An aspartate on one helix of the target, a Fis family transcriptional regulator from Cyanophyceae, stands out at this binding site: a tyrosine, a phenylalanine and an arginine of the starting design, an 80-residue minibinder, all converge on it.

Target: MDPITTAIVAAVANLSKDVIKDSYNALKTALKKKFSTQSDLINAVDGLEKKPDSSGRQATLQEEVEIAKVNDDPELVQLAQDLLDKLKEQPGGQQVINQTISNVKYAATSGTGTASISSITEHQSSKDNKDD

Starting binder: SRNEILASYLRRLARFVRYYARAVRRDRYSEAADRYAYQFSFYYDRANDYIRRYARNSGGGRRAYRISQRYLRRFRRLQQ

Folding the sequences together gives this model.
């Protein structure tokens, strides 16, 4: 799980806190400096801000972070780590980060799915089975 | 290249309509179905924006547009 996707997804639901907002905006500004506002990456970030708890938007962001190789940029990785550090300082912050990692992992797994497991077990689950 | 970018978009459209079809067969109202519908729509909009801006007057762009429309029709049938 890359720190940039984790930091953005965890932070975007916590922007009412000034420390988180300021650190998030620093990361977003650095992204906009390196990527066009017309890019799929920036469009994915903007979409997630509109619905932070949407699994489709979280999964789309993760894919765009991977495609753009954002994790190869040490400045962006450092800003993401700084944001994660600020989030951890908040009450319950580590739990928010852990939940974010879990949510994005399930979204990515379903999207890339090991097809054999999903196809074998789909008839047995009703709606919340990760084998889906 | 522009043709590589067009191909990349078309591969993502094919991927997400296929995933959507699989999810709908299991449970049309699942979070997985909702997720794949969003992802298809996102990349459909991005592909058509790219074609309009960079490939409007090319054979590759016109072909990519027609293929994207075929995927969109499949997606719409699955939503019904």

Every structure and binding effect described here is a computer prediction rather than a measurement. Each trial makes substitutions in the best design so far and is compared with it.

Trial 1. Do R12H, Y19K and R46L together affect how the binder binds the target?

Result: They seem to: predicted binding weakens sharply. In the starting binder, R12 on helix 1 forms a salt bridge with target E64, and Y19 grazes target G111. R46, on helix 2, pairs with target D40 and hydrogen-bonds to the backbone of target Q38. The variant cannot be placed reliably on the target and is dropped. Losing arginines that face acidic residues is a plausible cause, though no single substitution can be blamed.

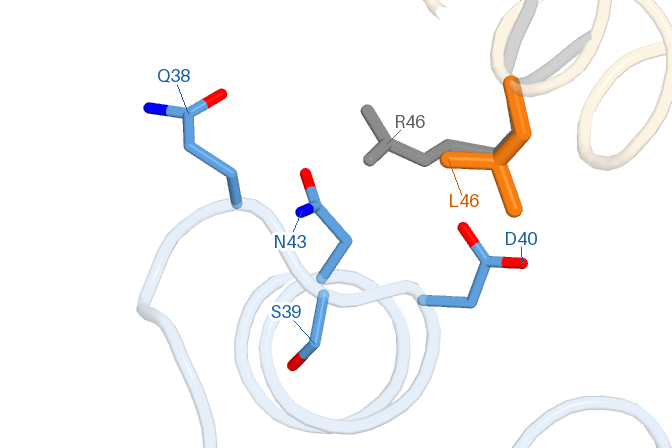
R46L laid onto the earlier pose near target Q38, D40 and N43, with the old side chain gray, the new one orange and target residues blue. Only one of the repeated predictions is pictured each time, with dashes for its possible hydrogen bonds; the text follows the consensus of the predictions, so the two can differ.

Trial 2. Are R12N, Y19E and Q39T worth making?

Result: Probably not; binding is predicted to fall steeply. The binder again loses the arginine that pairs with target E64. The other positions make only glancing contact beforehand, Y19 with target G111 and Q39, on helix 2, with target G56, A59 and T60. No dependable pose emerges, perhaps because a less positive helix 1 suits this acidic surface poorly. The starting design stays.

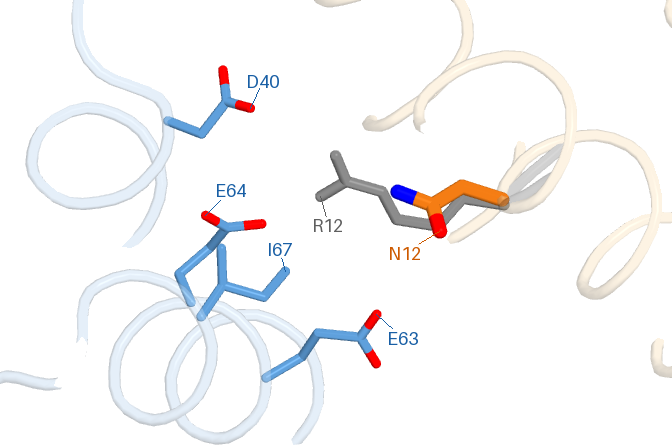
R12N laid onto the earlier pose, with target D40, E63, E64 and I67.

Trial 3. Is I5V likely to strengthen binding?

Result: No, it is predicted to be neutral. The pose shifts, but neither isoleucine nor the smaller valine keeps in contact with the target from this spot on helix 1. I5 is retained.

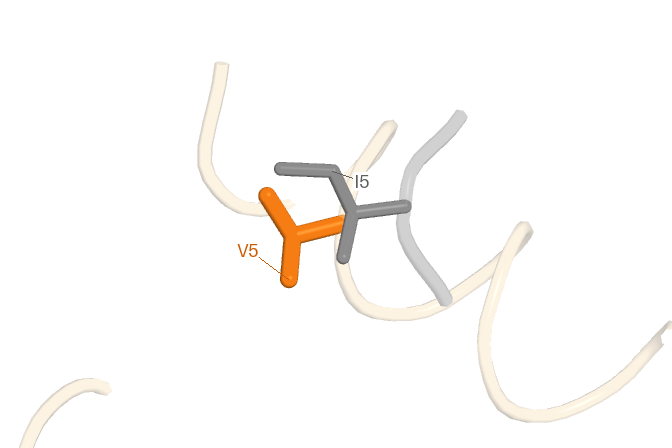
I5V, with no target residue close enough to be drawn.

Trial 4. How does predicted affinity change with Q39M?

Result: Predicted affinity rises. The glutamine on helix 2 only brushes target G56, A59 and T60, whereas methionine settles against A59 as the pose adjusts. A flexible, nonpolar side chain is probably a better partner for alanine's methyl group than a polar amide is. Q39M is carried forward.

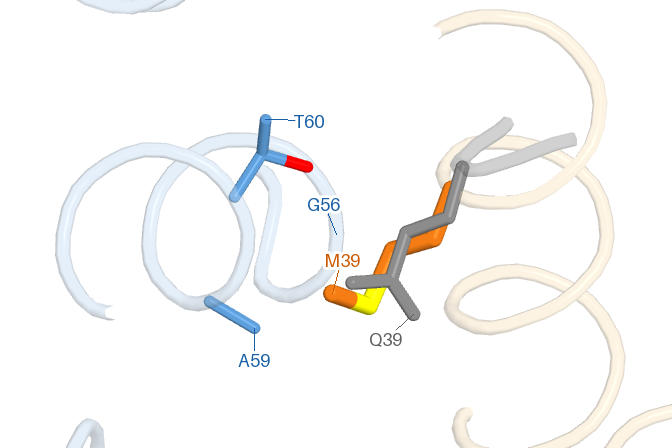
Q39M beside target G56, A59 and T60.

Trial 5. What would you expect R35T to do to the strength of binding, if anything?

Result: Strengthen it, according to the prediction. The arginine on helix 2 lies across target S55, G56, A59 and A107 and hydrogen-bonds to target S110. In a shifted pose, threonine hydrogen-bonds to S55 and rests against G56. It reaches less of the target, but a short side chain with a hydroxyl may fit this serine and glycine more snugly. R35T joins Q39M in the best design so far.

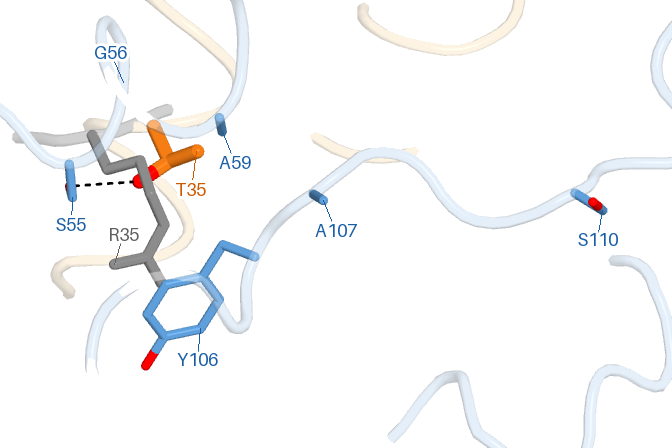
R35T with target S55, G56, A59, A107 and S110.

Trial 6. Is the F16Y variant predicted to bind the target more strongly?

Result: No, its predicted binding is comparable. On helix 1, phenylalanine touches target A108. With tyrosine the pose moves, and the side chain lies against target E63 and hydrogen-bonds to it. The exchange of a nonpolar contact for a polar one appears to be roughly even, and F16Y is not adopted in this trial.

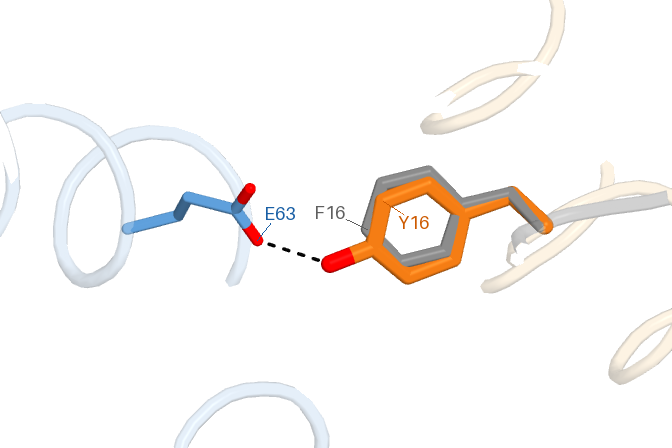
F16Y beside target E63, with the old binder laid onto the new pose.

Trial 7. Does D49N affect how the binder binds the target?

Result: It doesn't appear to; computed binding is about the same. The substitution removes a negative charge from helix 2 and the pose shifts, but neither side chain has a lasting contact with the target. D49 stays.

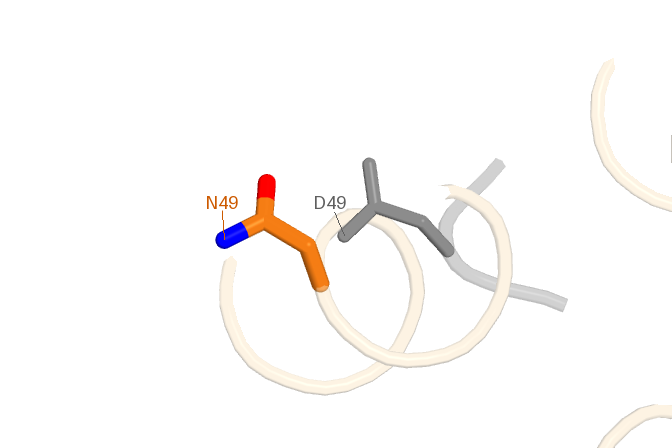
D49N, with no target residue near enough to show.

Trial 8. Is Y38L worth making?

Result: Probably not; a large loss of binding is predicted. Y38, on helix 2, lies against target G56 and R57, and the leucine variant finds no trustworthy pose. Glycine leaves the backbone exposed, and a flat aromatic ring probably covers such a surface better than branched leucine can. The tyrosine is kept.

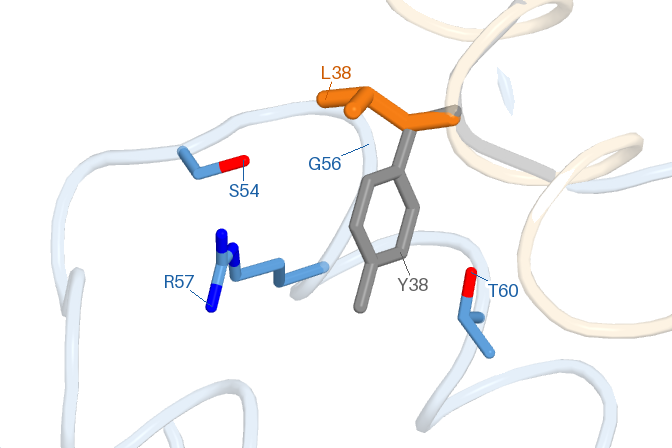
Y38L laid onto the earlier pose, with target S54, G56, R57 and T60.

Trial 9. Is F16L likely to strengthen binding?

Result: No, it is predicted to weaken it. Leucine gives up the phenylalanine's contact with target A108 and finds no steady replacement. In the altered pose, binder Y43 gains contact with target T60, but binder R12 loses its salt bridge to target E64 and its contact with target I67, and binder R15 loses its salt bridge to target E63. Since tyrosine is tolerated here, an aromatic ring may help hold helix 1 where its arginines reach the glutamates. F16L is discarded.

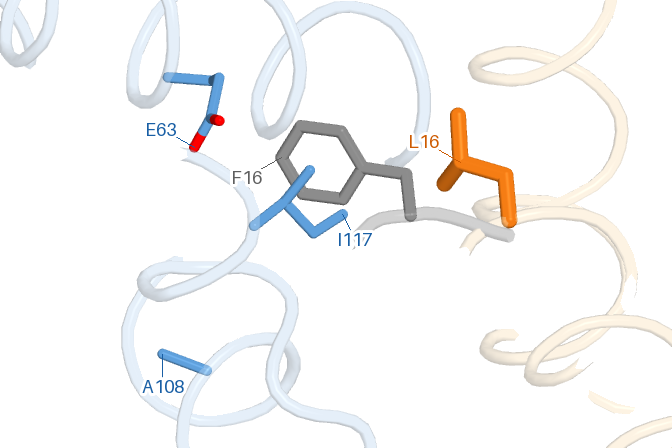
F16L with target E63, A108 and I117.

Trial 10. What change in predicted affinity results from F16Y, A47M and Y54S together?

Result: Predicted affinity rises. Y16 again trades target A108 for packing and a hydrogen bond with target E63. Positions 47 and 54, on helix 2, have no sustained target contact before or after, and as the pose shifts binder R53 loses a hydrogen bond to target Q38. F16Y alone is neutral, so the gain seems to need at least one of the other substitutions, but the contacts do not explain it. All three are carried forward.

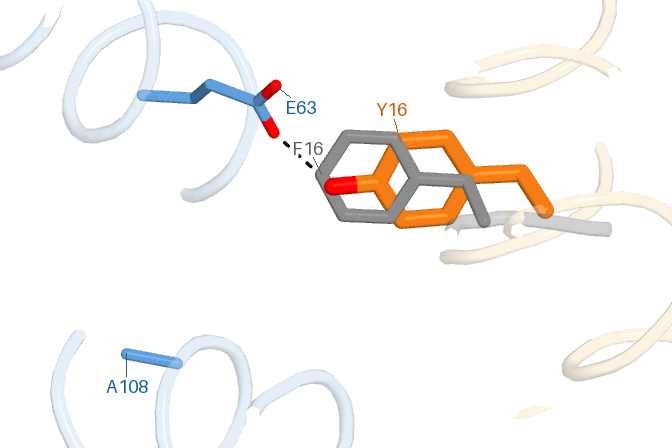
F16Y with target E63 and A108.

Trial 11. What, if anything, would you expect R22F to do to binding strength?

Result: Probably nothing, as the prediction is about level. The arginine on helix 1 has no regular partner on the target, while phenylalanine reaches target T112, in a loop, with a shift of pose. An added contact need not bring a benefit, and R22F is left out.

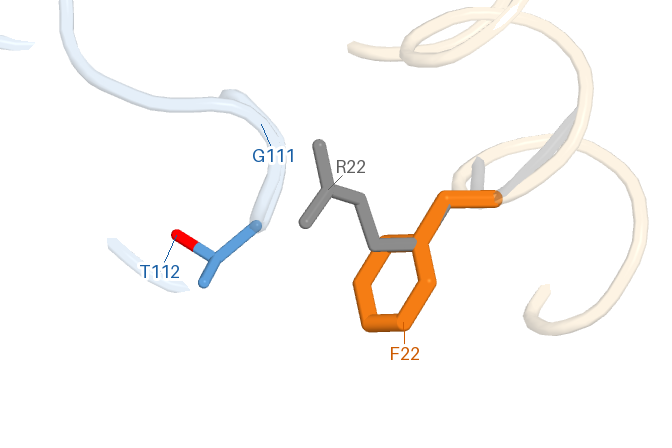
R22F near target G111 and T112, with the old binder laid onto the new pose.

Trial 12. Is the A7N variant predicted to bind more strongly?

Result: No, it appears comparable in the prediction. The alanine on helix 1 just skims target I120, and after a shift in pose asparagine holds no steady contact. So faint a touch probably contributes little. A7 remains.

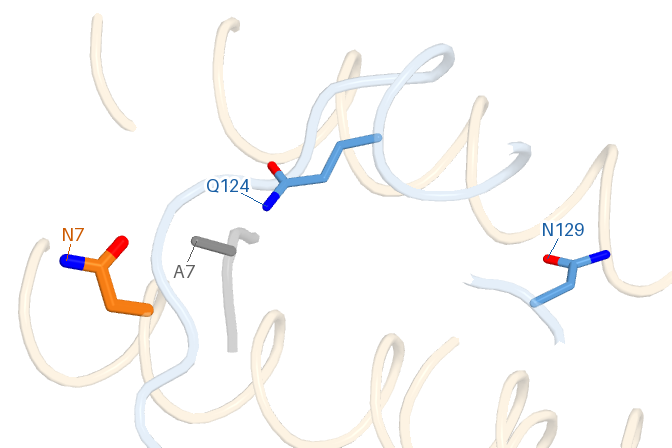
A7N with target Q124 and N129.

Trial 13. Do F42K, R46G and G60Y together affect binding?

Result: They seem to: modelled binding weakens greatly. On helix 2, F42 nestles among target D40, N43, A44 and T60. R46 lies along target D40 and N43, forming a salt bridge with the former and a hydrogen bond with the backbone of target Q38. G60, on helix 3, has no stable target contact. The variant has no reliable pose and is dropped. Removing both the ring and the arginine probably undoes the grip around D40, though their separate effects are unknown.

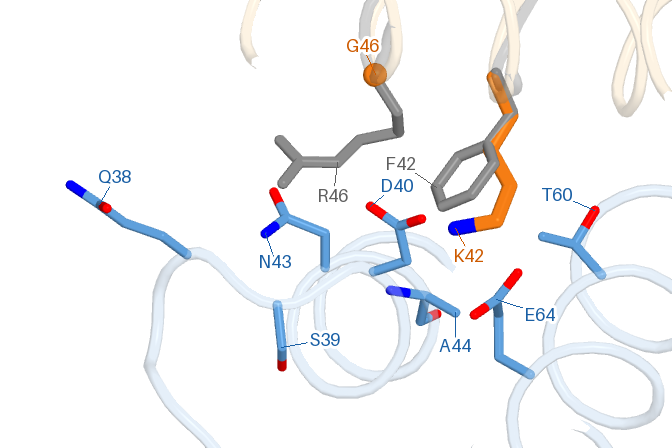
F42K and R46G laid onto the earlier pose, with target Q38, D40, N43, A44 and T60.

Trial 14. Is Y9R worth making?

Result: Probably not; binding is predicted to fall. The tyrosine on helix 1 both rests against target D40 and hydrogen-bonds to it. Arginine forms a salt bridge there instead, but the pose moves and binder Y16 no longer packs against target E63. The charge pair apparently fails to make up for the ring's fit, so Y9 is kept.

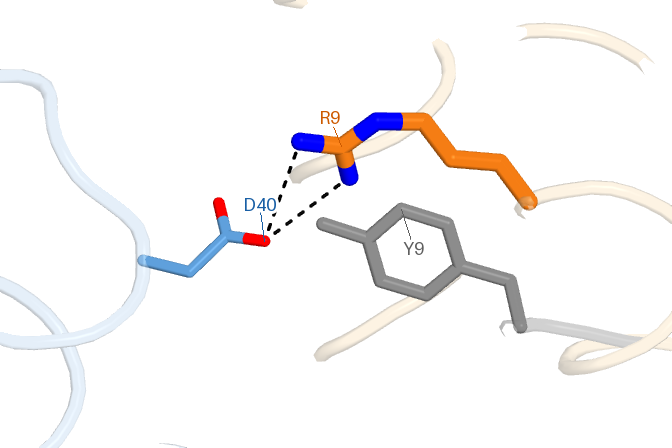
Y9R beside target D40.

Trial 15. Is E31Q likely to strengthen binding?

Result: No, the expected effect is neutral. The glutamate on helix 2 touches target S55 and hydrogen-bonds to it. Glutamine keeps the touch, loses the bond and reaches target Y106, while the shifted pose brings binder A32 against target S110. These changes may cancel out, and E31 stays.

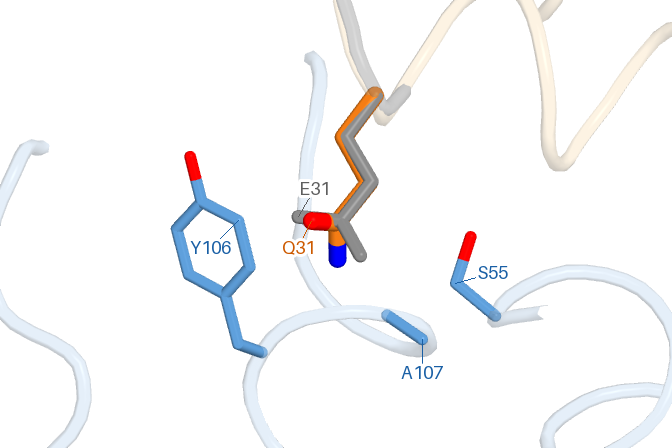
E31Q near target S55, Y106 and A107, with the old binder laid onto the new pose.

Trial 16. How does predicted affinity respond to Y38K?

Result: Predicted affinity falls sharply. In a shifted pose, lysine still meets target G56 but lacks the tyrosine's contact with target R57. Its positive charge may be unwelcome beside that arginine. However, uncharged leucine also fares badly here, so loss of the tyrosine's broad, flat side chain is the likelier common cause. Y38K is discarded.

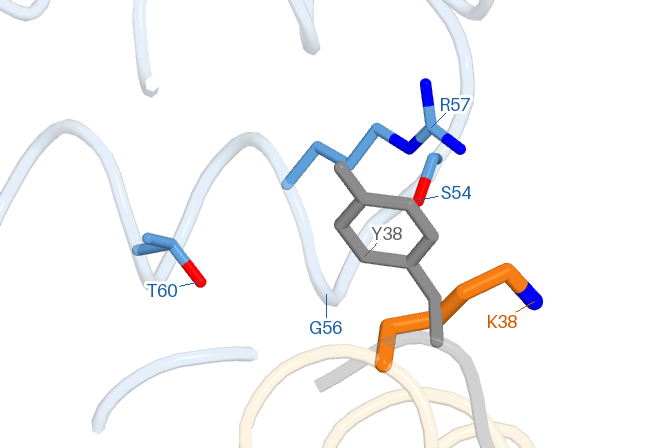
Y38K with target S54, G56, R57 and T60.

Trial 17. What would you expect A7S to do to the strength of binding?

Result: Probably nothing; predicted binding holds steady. The pose shifts, and serine, like asparagine before it, gives up the alanine's faint contact with target I120 without forming a lasting one of its own. The substitution is not adopted.

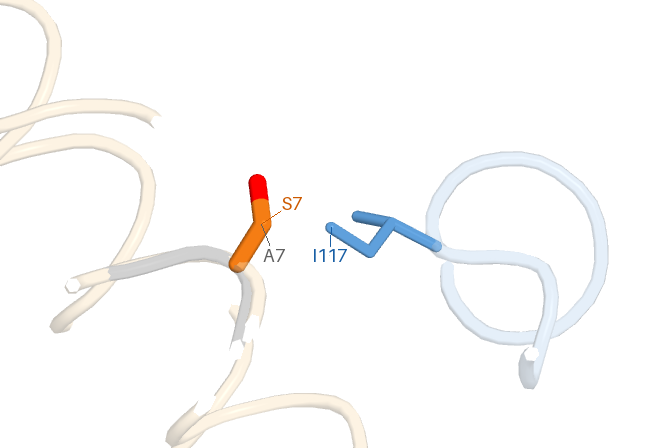
A7S near target I117, with the old binder laid onto the new pose.

The best design overall is the one from trial 10. It carries F16Y, R35T, Q39M, A47M and Y54S, has a confidently modelled interface, and is predicted to bind far better than the starting design.

Final binder: SRNEILASYLRRLARYVRYYARAVRRDRYSEAADTYAYMFSFYYDRMNDYIRRSARNSGGGRRAYRISQRYLRRFRRLQQ

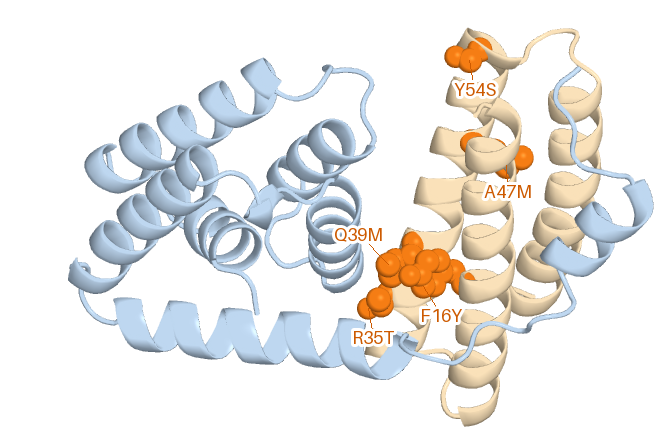
The final complex, with the target pale blue, the binder pale orange and the side chains that differ from the start as orange spheres.

The predictions favor a binder whose helix 2 presents aromatic rings to the target's helices: Y38 over target G56 and R57, F42 among target D40, N43, A44 and T60, and Y43 against target E63 and E64. The evidence is most direct for Y38, since F42 is changed only alongside other residues and Y43 is never changed. Nearby, they favor a small, hydroxyl-bearing threonine at binder position 35 for target S55 and G56, and a nonpolar methionine at position 39 for target A59.

Around these residues, the favored design meets the target's acidic side chains with arginines and tyrosines. Binder R46 and Y9 engage target D40, binder R12 pairs with target E63 and E64, and binder R15 and Y16 also engage E63. M47 and S54 are supported only in combination with Y16, while the substitutions tried at binder positions 5, 7, 22, 31 and 49 make little predicted difference. The predictions argue against replacing the rings at binder positions 9, 16 and 38 with aliphatic or charged side chains, even for a new salt bridge, and against sets of substitutions that remove R12, F42 or R46.